Client: The target is a four helix bundle protein from Pseudomonadota: MSGFGNYARRAKEIEREIFLRGLALGVDWDDPIRLRALARHALSCKPGCVDSLFRSALSEDKLTAELFALSELMLHTMRQSAQIDVNTSAGKTWKAFGRALYQEAELLAQSKG

The starting nanobody is: EVQLVESGGRLVRTGGSLRLSCAASGDIFSIFVLGWFRQAPGKEREVVAEILRIVDLTWHADFVKGRFTISRDNAKNTVYLQMNSLKPEDTAVYYCAAFLSNLSGSGFAHWGQGTQVTVSS

The two are predicted to dock like this:
Amino acid sequence: MSGFGNYARRAKEIEREIFLRGLALGVDWDDPIRLRALARHALSCKPGCVDSLFRSALSEDKLTAELFALSELMLHTMRQSAQIDVNTSAGKTWKAFGRALYQEAELLAQSKG
Amino acid sequence: EVQLVESGGRLVRTGGSLRLSCAASGDIFSIFVLGWFRQAPGKEREVVAEILRIVDLTWHADFVKGRFTISRDNAKNTVYLQMNSLKPEDTAVYYCAAFLSNLSGSGFAHWGQGTQVTVSS
Repeated sequence: MSGFGNYARRAKEIEREIFLRGLALGVDWDDPIRLRALARHALSCKPGCVDSLFRSALSEDKLTAELFALSELMLHTMRQSAQIDVNTSAGKTWKAFGRALYQEAELLAQSKG
Repeated sequence: EVQLVESGGRLVRTGGSLRLSCAASGDIFSIFVLGWFRQAPGKEREVVAEILRIVDLTWHADFVKGRFTISRDNAKNTVYLQMNSLKPEDTAVYYCAAFLSNLSGSGFAHWGQGTQVTVSS
């Protein structure tokens, strides 16, 4: 019945991992315009793109790959929680970046319609 | 597509140990989470443990915490479940599952065929 486990109770953990990598990459978590751009970039980097960044010799690229993979997990967690009607808000970063991810994911979905 | 093949399930005594393996093949770059689930007769399938493919981040169900450990070997595209201090209540079919990334971010799990673990008194 259930797909993957309920990530809602792990939302704080996911948020922490995203925050730390963003901090190391210079992400401004208080700037909604920059967060929208980050979300767009993350959702546009398909799994092959993520793997190329992860295998890069540059540590900044590895951090970027990890941040993008975590962003996909975050979006999945938000959607899974909505489907089972549970609250997943971990904190301020989650709310701000979650909004950016939803907005950009909706734009990608419109390109199918 | 993605294919998942579990192995390692067998009969063991209470207190024993066992390691399950799940080999992934095909379009593995689409996988972003792998996990172990189990289903005992008459029970609903439940998550045991999960691991991200790229980031070293794992989750374990409370009922197995301290006894089971998920791990991965990305060179072999294989995920493991190390099961220690086994109890009769751990008797179940264990399934490997992969959650695939796609355009919607809401992908779906691919499931293996399962491997039987039986823990005797």

How does it sit?

Consultant: All structures and rankings here come from computed interfaces, not from measurements. Numbering runs sequentially along each chain, with no antibody scheme. The binder's F32, L52 and W59 meet target L73, while its V33, F37, E50 and F99 gather around target F4. In CDR2, R53 forms a salt bridge with target D51, I54 and V55 lie against target E66, and L57 rests on target E13 and E17. CDR3 reaches target E72, H76, R79 and K112.

Client: What does G105→P in CDR3 do?

Consultant: It scores level with the start, which remains the current lead. Glycine only grazes target H76 and R79, and proline grazes R79 and Q83. This peripheral spot appears to tolerate a stiffer backbone.

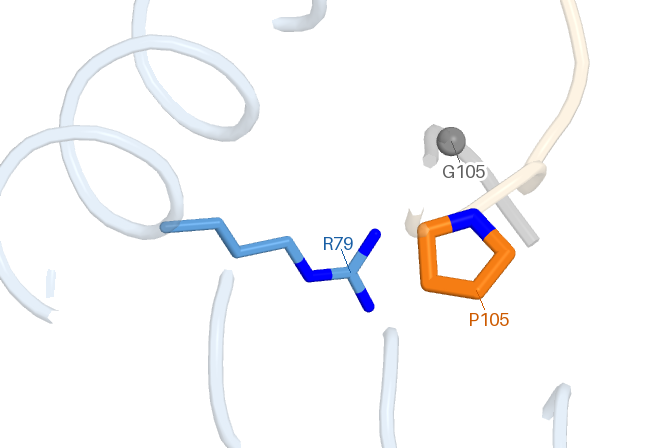
Binder G105→P beside target R79, with the old residue gray, the new one orange and the target blue. Each close-up shows one of several predicted models, with close polar atoms joined by dashes; the text goes by what most predictions agree on, which may be fewer bonds.

Client: And G35→I with A98→Y?

Consultant: That variant comes out behind in the prediction. Isoleucine brushes target M1 where glycine has no lasting contact, and tyrosine loses alanine's light touch on target F4. The added bulk may crowd the nanobody itself, but these faint contacts don't settle the cause.

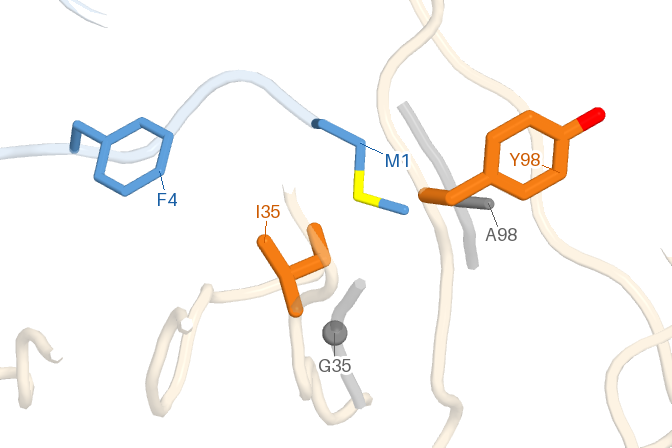
Binder G35→I and A98→Y, with target M1 and F4.

Client: How about F29→N with E50→Q?

Consultant: It is far less likely to bind, by the model. In the lead, F29 leans on target D51, while E50 contacts target F4 and hydrogen-bonds to Y7 and the G5 backbone. The variant has no reliable placement. Losing the ring, the negative charge or both could be responsible.

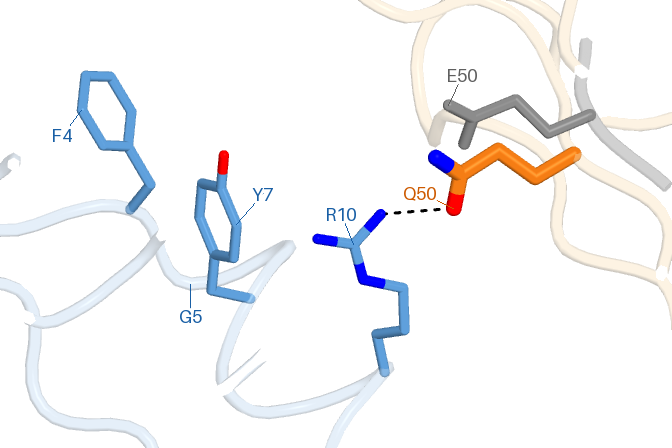
Binder E50→Q, with target F4, G5, Y7 and R10.

Client: What about F29→W with L57→A?

Consultant: This scores far below the lead, and its position on the target is uncertain. Tryptophan may be too large beside target D51, and alanine lacks leucine's reach toward target E13 and E17. The two effects can't be separated.

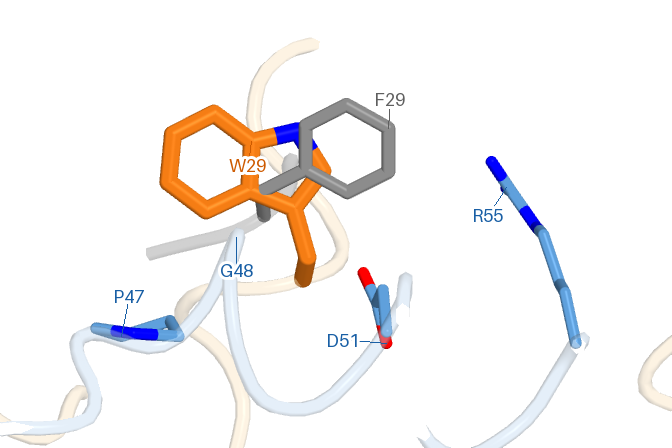
Binder F29→W, with target P47, G48, D51 and R55.

Client: What happens with F32→I in CDR1?

Consultant: It is expected to be a stronger binder and becomes the current lead. Phenylalanine presses on target L73 and H76, whereas isoleucine only skims A69, E72 and L73. Binder I54 also loses contact with target V50. The contacts don't explain the gain, though a smaller hydrophobic side chain may fit this helix more comfortably.

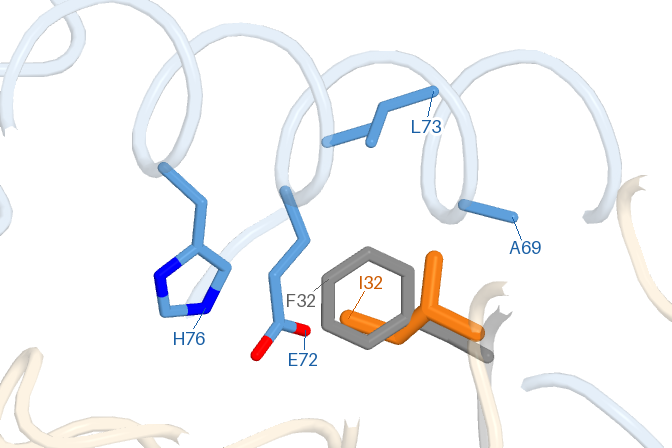
Binder F32→I, with target A69, E72, L73 and H76.

Client: And L100→D with G105→E, both in CDR3?

Consultant: The prediction is essentially unchanged, so neither is kept. Position 100 has no persistent target contact with either side chain, and glutamate, like glycine, only brushes target R79. Neither new charge forms a salt bridge with the target.

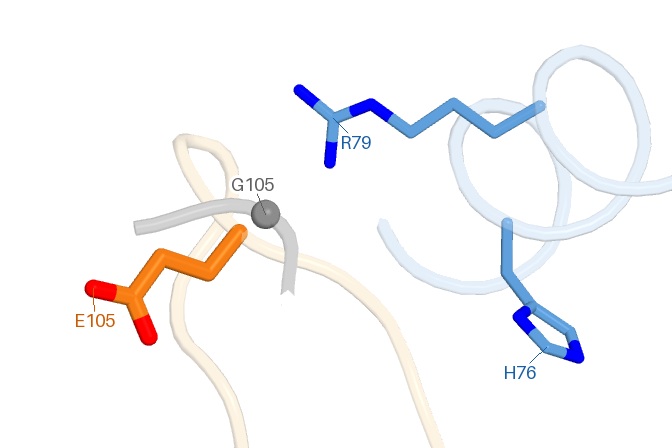
Binder G105→E, with target H76 and R79.

Client: How does V55→H with F99→D fare?

Consultant: The pair is computed to be strongly unfavorable, leaving no dependable pose. In the lead, V55 sits against target E66 and L70, and F99 against target H76. Trading that aromatic ring for a short acid may be costly, although the more polar histidine could also contribute.

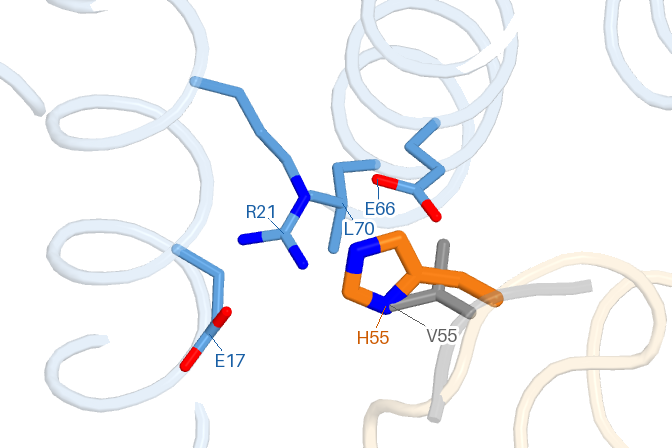
Binder V55→H, with target E17, R21, E66 and L70.

Client: What about V33→Y with S106→G?

Consultant: This variant comes out ahead in the prediction, and both substitutions carry forward. In the preceding lead, V33 in CDR1 touches target L73. Tyrosine keeps that contact and extends to target H76, packing against it and hydrogen-bonding to it. Binder F29 also gains target G48, and I54 regains target V50. Position 106 has no stable contact either way, so tyrosine's reach is a plausible explanation, but it isn't isolated.

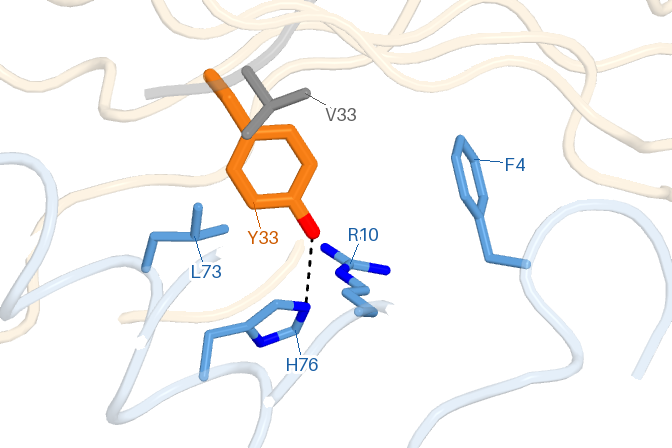
Binder V33→Y, with target F4, R10, L73 and H76.

Client: And L52→D with S101→N?

Consultant: It scores below the current lead. Asparagine turns serine's light contact with target E72 into a hydrogen bond, but aspartate gives up most of leucine's packing on target L73. The pose shifts: binder L57 gains target I14, while W59 loses target L73 and its hydrogen bond to E13. A charge probably suits the nonpolar L73 poorly.

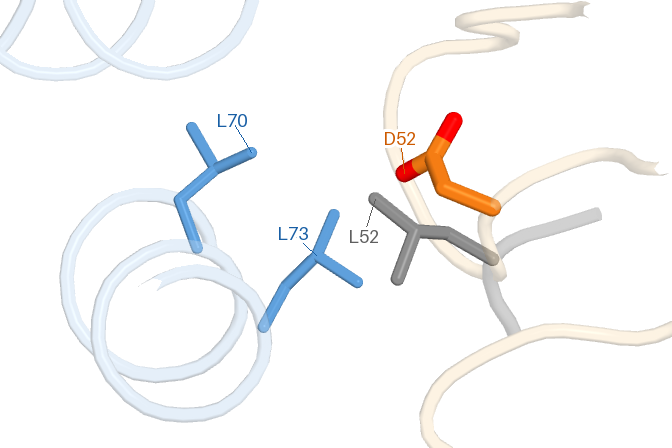
Binder L52→D, with target L70 and L73.

Client: What do L52→G and V55→A do together?

Consultant: The result is expected to be a much weaker binder. Glycine loses leucine's contact with target L73, and alanine keeps target L70 but no longer reaches E66. Shrinking both CDR2 side chains likely leaves the interface underfilled.

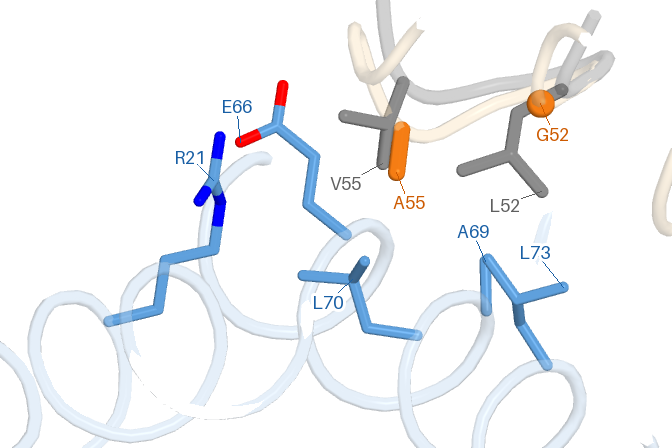
Binder L52→G and V55→A, with target E66, A69, L70 and L73.

Client: How about L57→K with N102→V?

Consultant: It scores about even with the lead, which stays. Lysine keeps leucine's contact with target E17 and adds a salt bridge. Valine retains the backbone hydrogen bond to target E72, but loses asparagine's contact with L75 and hydrogen bond to R79. Packing around binder I54 and V55 changes too, so gains and losses may cancel.

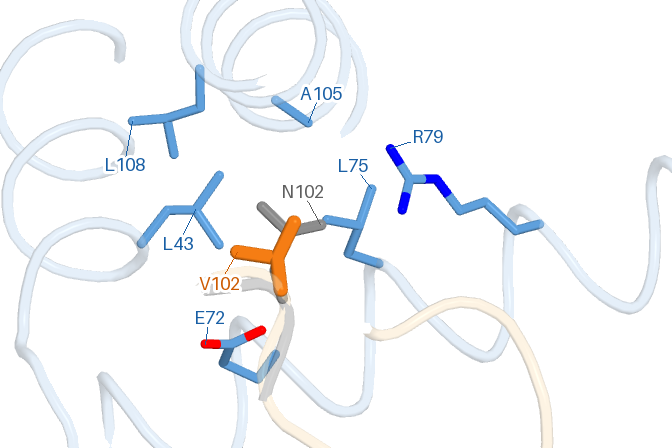
Binder N102→V, with target E72, L75 and R79.

Client: And I32→P with Y33→N?

Consultant: That falls far behind in the prediction, with no trustworthy placement. The lead's I32 lies on target E72 and L73, and its Y33 on target L73 and H76. Proline may distort CDR1, and asparagine lacks tyrosine's broad surface.

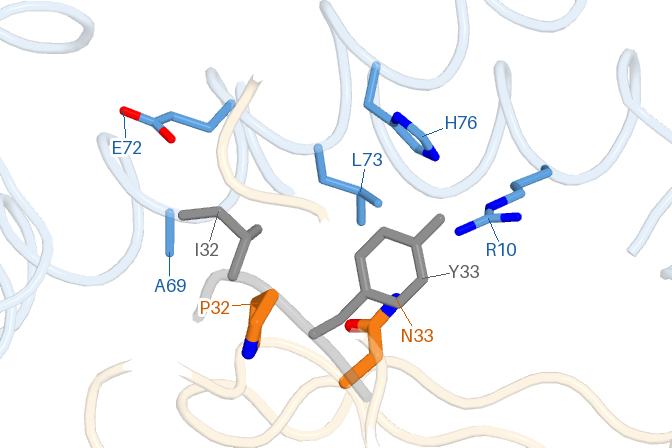
Binder I32→P and Y33→N, with target E72, L73 and H76.

Client: What about R53→N with W59→R?

Consultant: By the model, this variant is much less likely to bind, and its pose is unresolved. Asparagine removes the charge that pairs with target D51. Arginine replaces a ring that rests on target R10 and L73 and hydrogen-bonds to E13, and it might be repelled by R10. Either change could account for the drop.

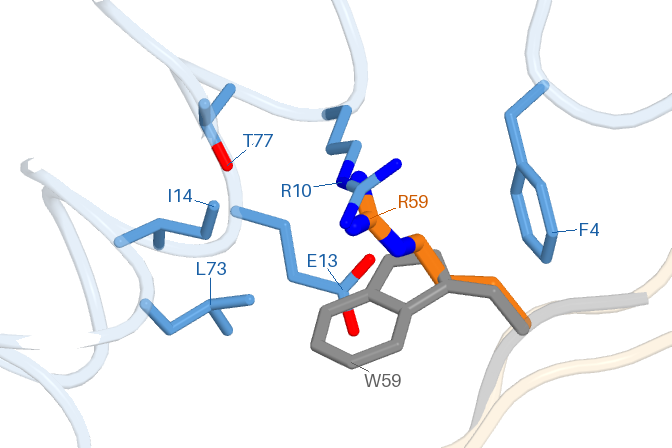
Binder W59→R, with target R10, E13, I14 and L73.

Client: What does I54→M do?

Consultant: It is computed to be unfavorable. Isoleucine fits among target V50, F54, E66 and A69, while methionine keeps only F54 and A69. A compact, branched side chain seems to fill this site better than a flexible one.

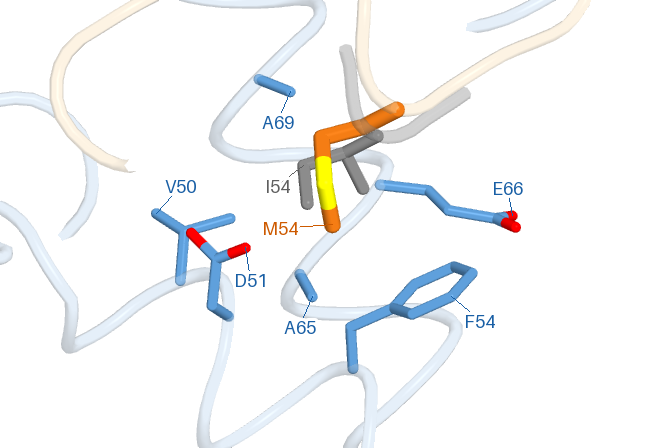
Binder I54→M, with target V50, F54, E66 and A69.

Client: And V55→Y with L57→K?

Consultant: This scores above the current lead and replaces it. Tyrosine keeps valine's contact with target E66 and trades L70 for the aromatic F54. Where leucine simply rests on target E17, lysine forms salt bridges with both E13 and E17. Binder I54 moves from target E66 and A69 toward D51, and target H76 hydrogen-bonds to the binder's L100 backbone instead of Y33. Since the earlier K57 variant shows no gain, any benefit from lysine may depend on the accompanying substitution.

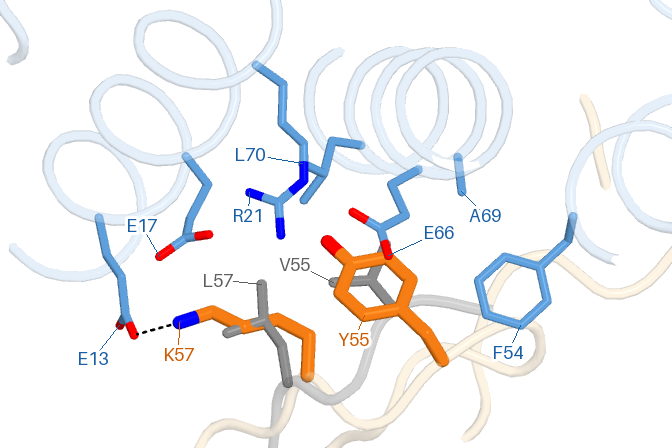
Binder V55→Y and L57→K, with target E13, E17, F54 and E66.

Client: How about L52→N with K57→L?

Consultant: It scores far below the lead, and no convincing pose emerges. Polar asparagine replaces a leucine lying on target L70 and L73, while position 57 loses the charge that pairs with target E13 and E17. Earlier leads dock with L57, which casts suspicion on N52 without isolating it.

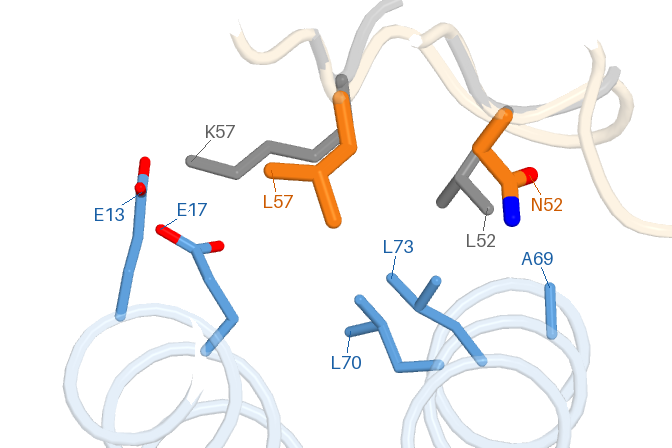
Binder L52→N and K57→L, with target E13, E17, L70 and L73.

Client: Which design ranks highest overall?

Consultant: The one carrying F32→I, V33→Y, V55→Y, L57→K and S106→G. It has a confidently predicted interface and scores far above the start: EVQLVESGGRLVRTGGSLRLSCAASGDIFSIIYLGWFRQAPGKEREVVAEILRIYDKTWHADFVKGRFTISRDNAKNTVYLQMNSLKPEDTAVYYCAAFLSNLSGGGFAHWGQGTQVTVSS

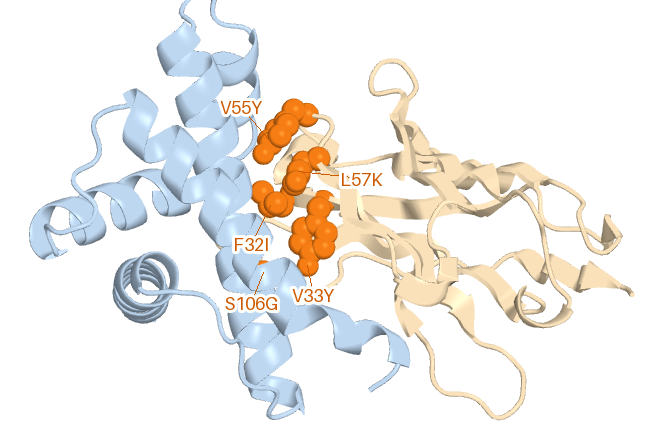
The final complex, with the target pale blue, the binder pale orange and side chains that differ from the start as orange spheres.

Client: So what does this target want from a binder?

Consultant: The predictions favor well-fitted hydrophobic cover along the target helix bearing L70, L73 and H76, supplied by binder I32, Y33, L52, W59 and F99. Beside target F54, they favor branched I54 and, alongside K57, aromatic Y55. Charges are matched around these patches, with binder R53 facing target D51, K57 facing target E13 and E17, and E50 facing target R10.

They disfavor the larger phenylalanine at binder position 32, methionine at 54, and every variant that makes 52 polar or removes its side chain. Variants that replace the lead's aromatics at 29, 33, 59 or 99 also fall far behind, though here, as at 52, the evidence comes from paired substitutions. Position 105 tolerates change but offers no predicted gain.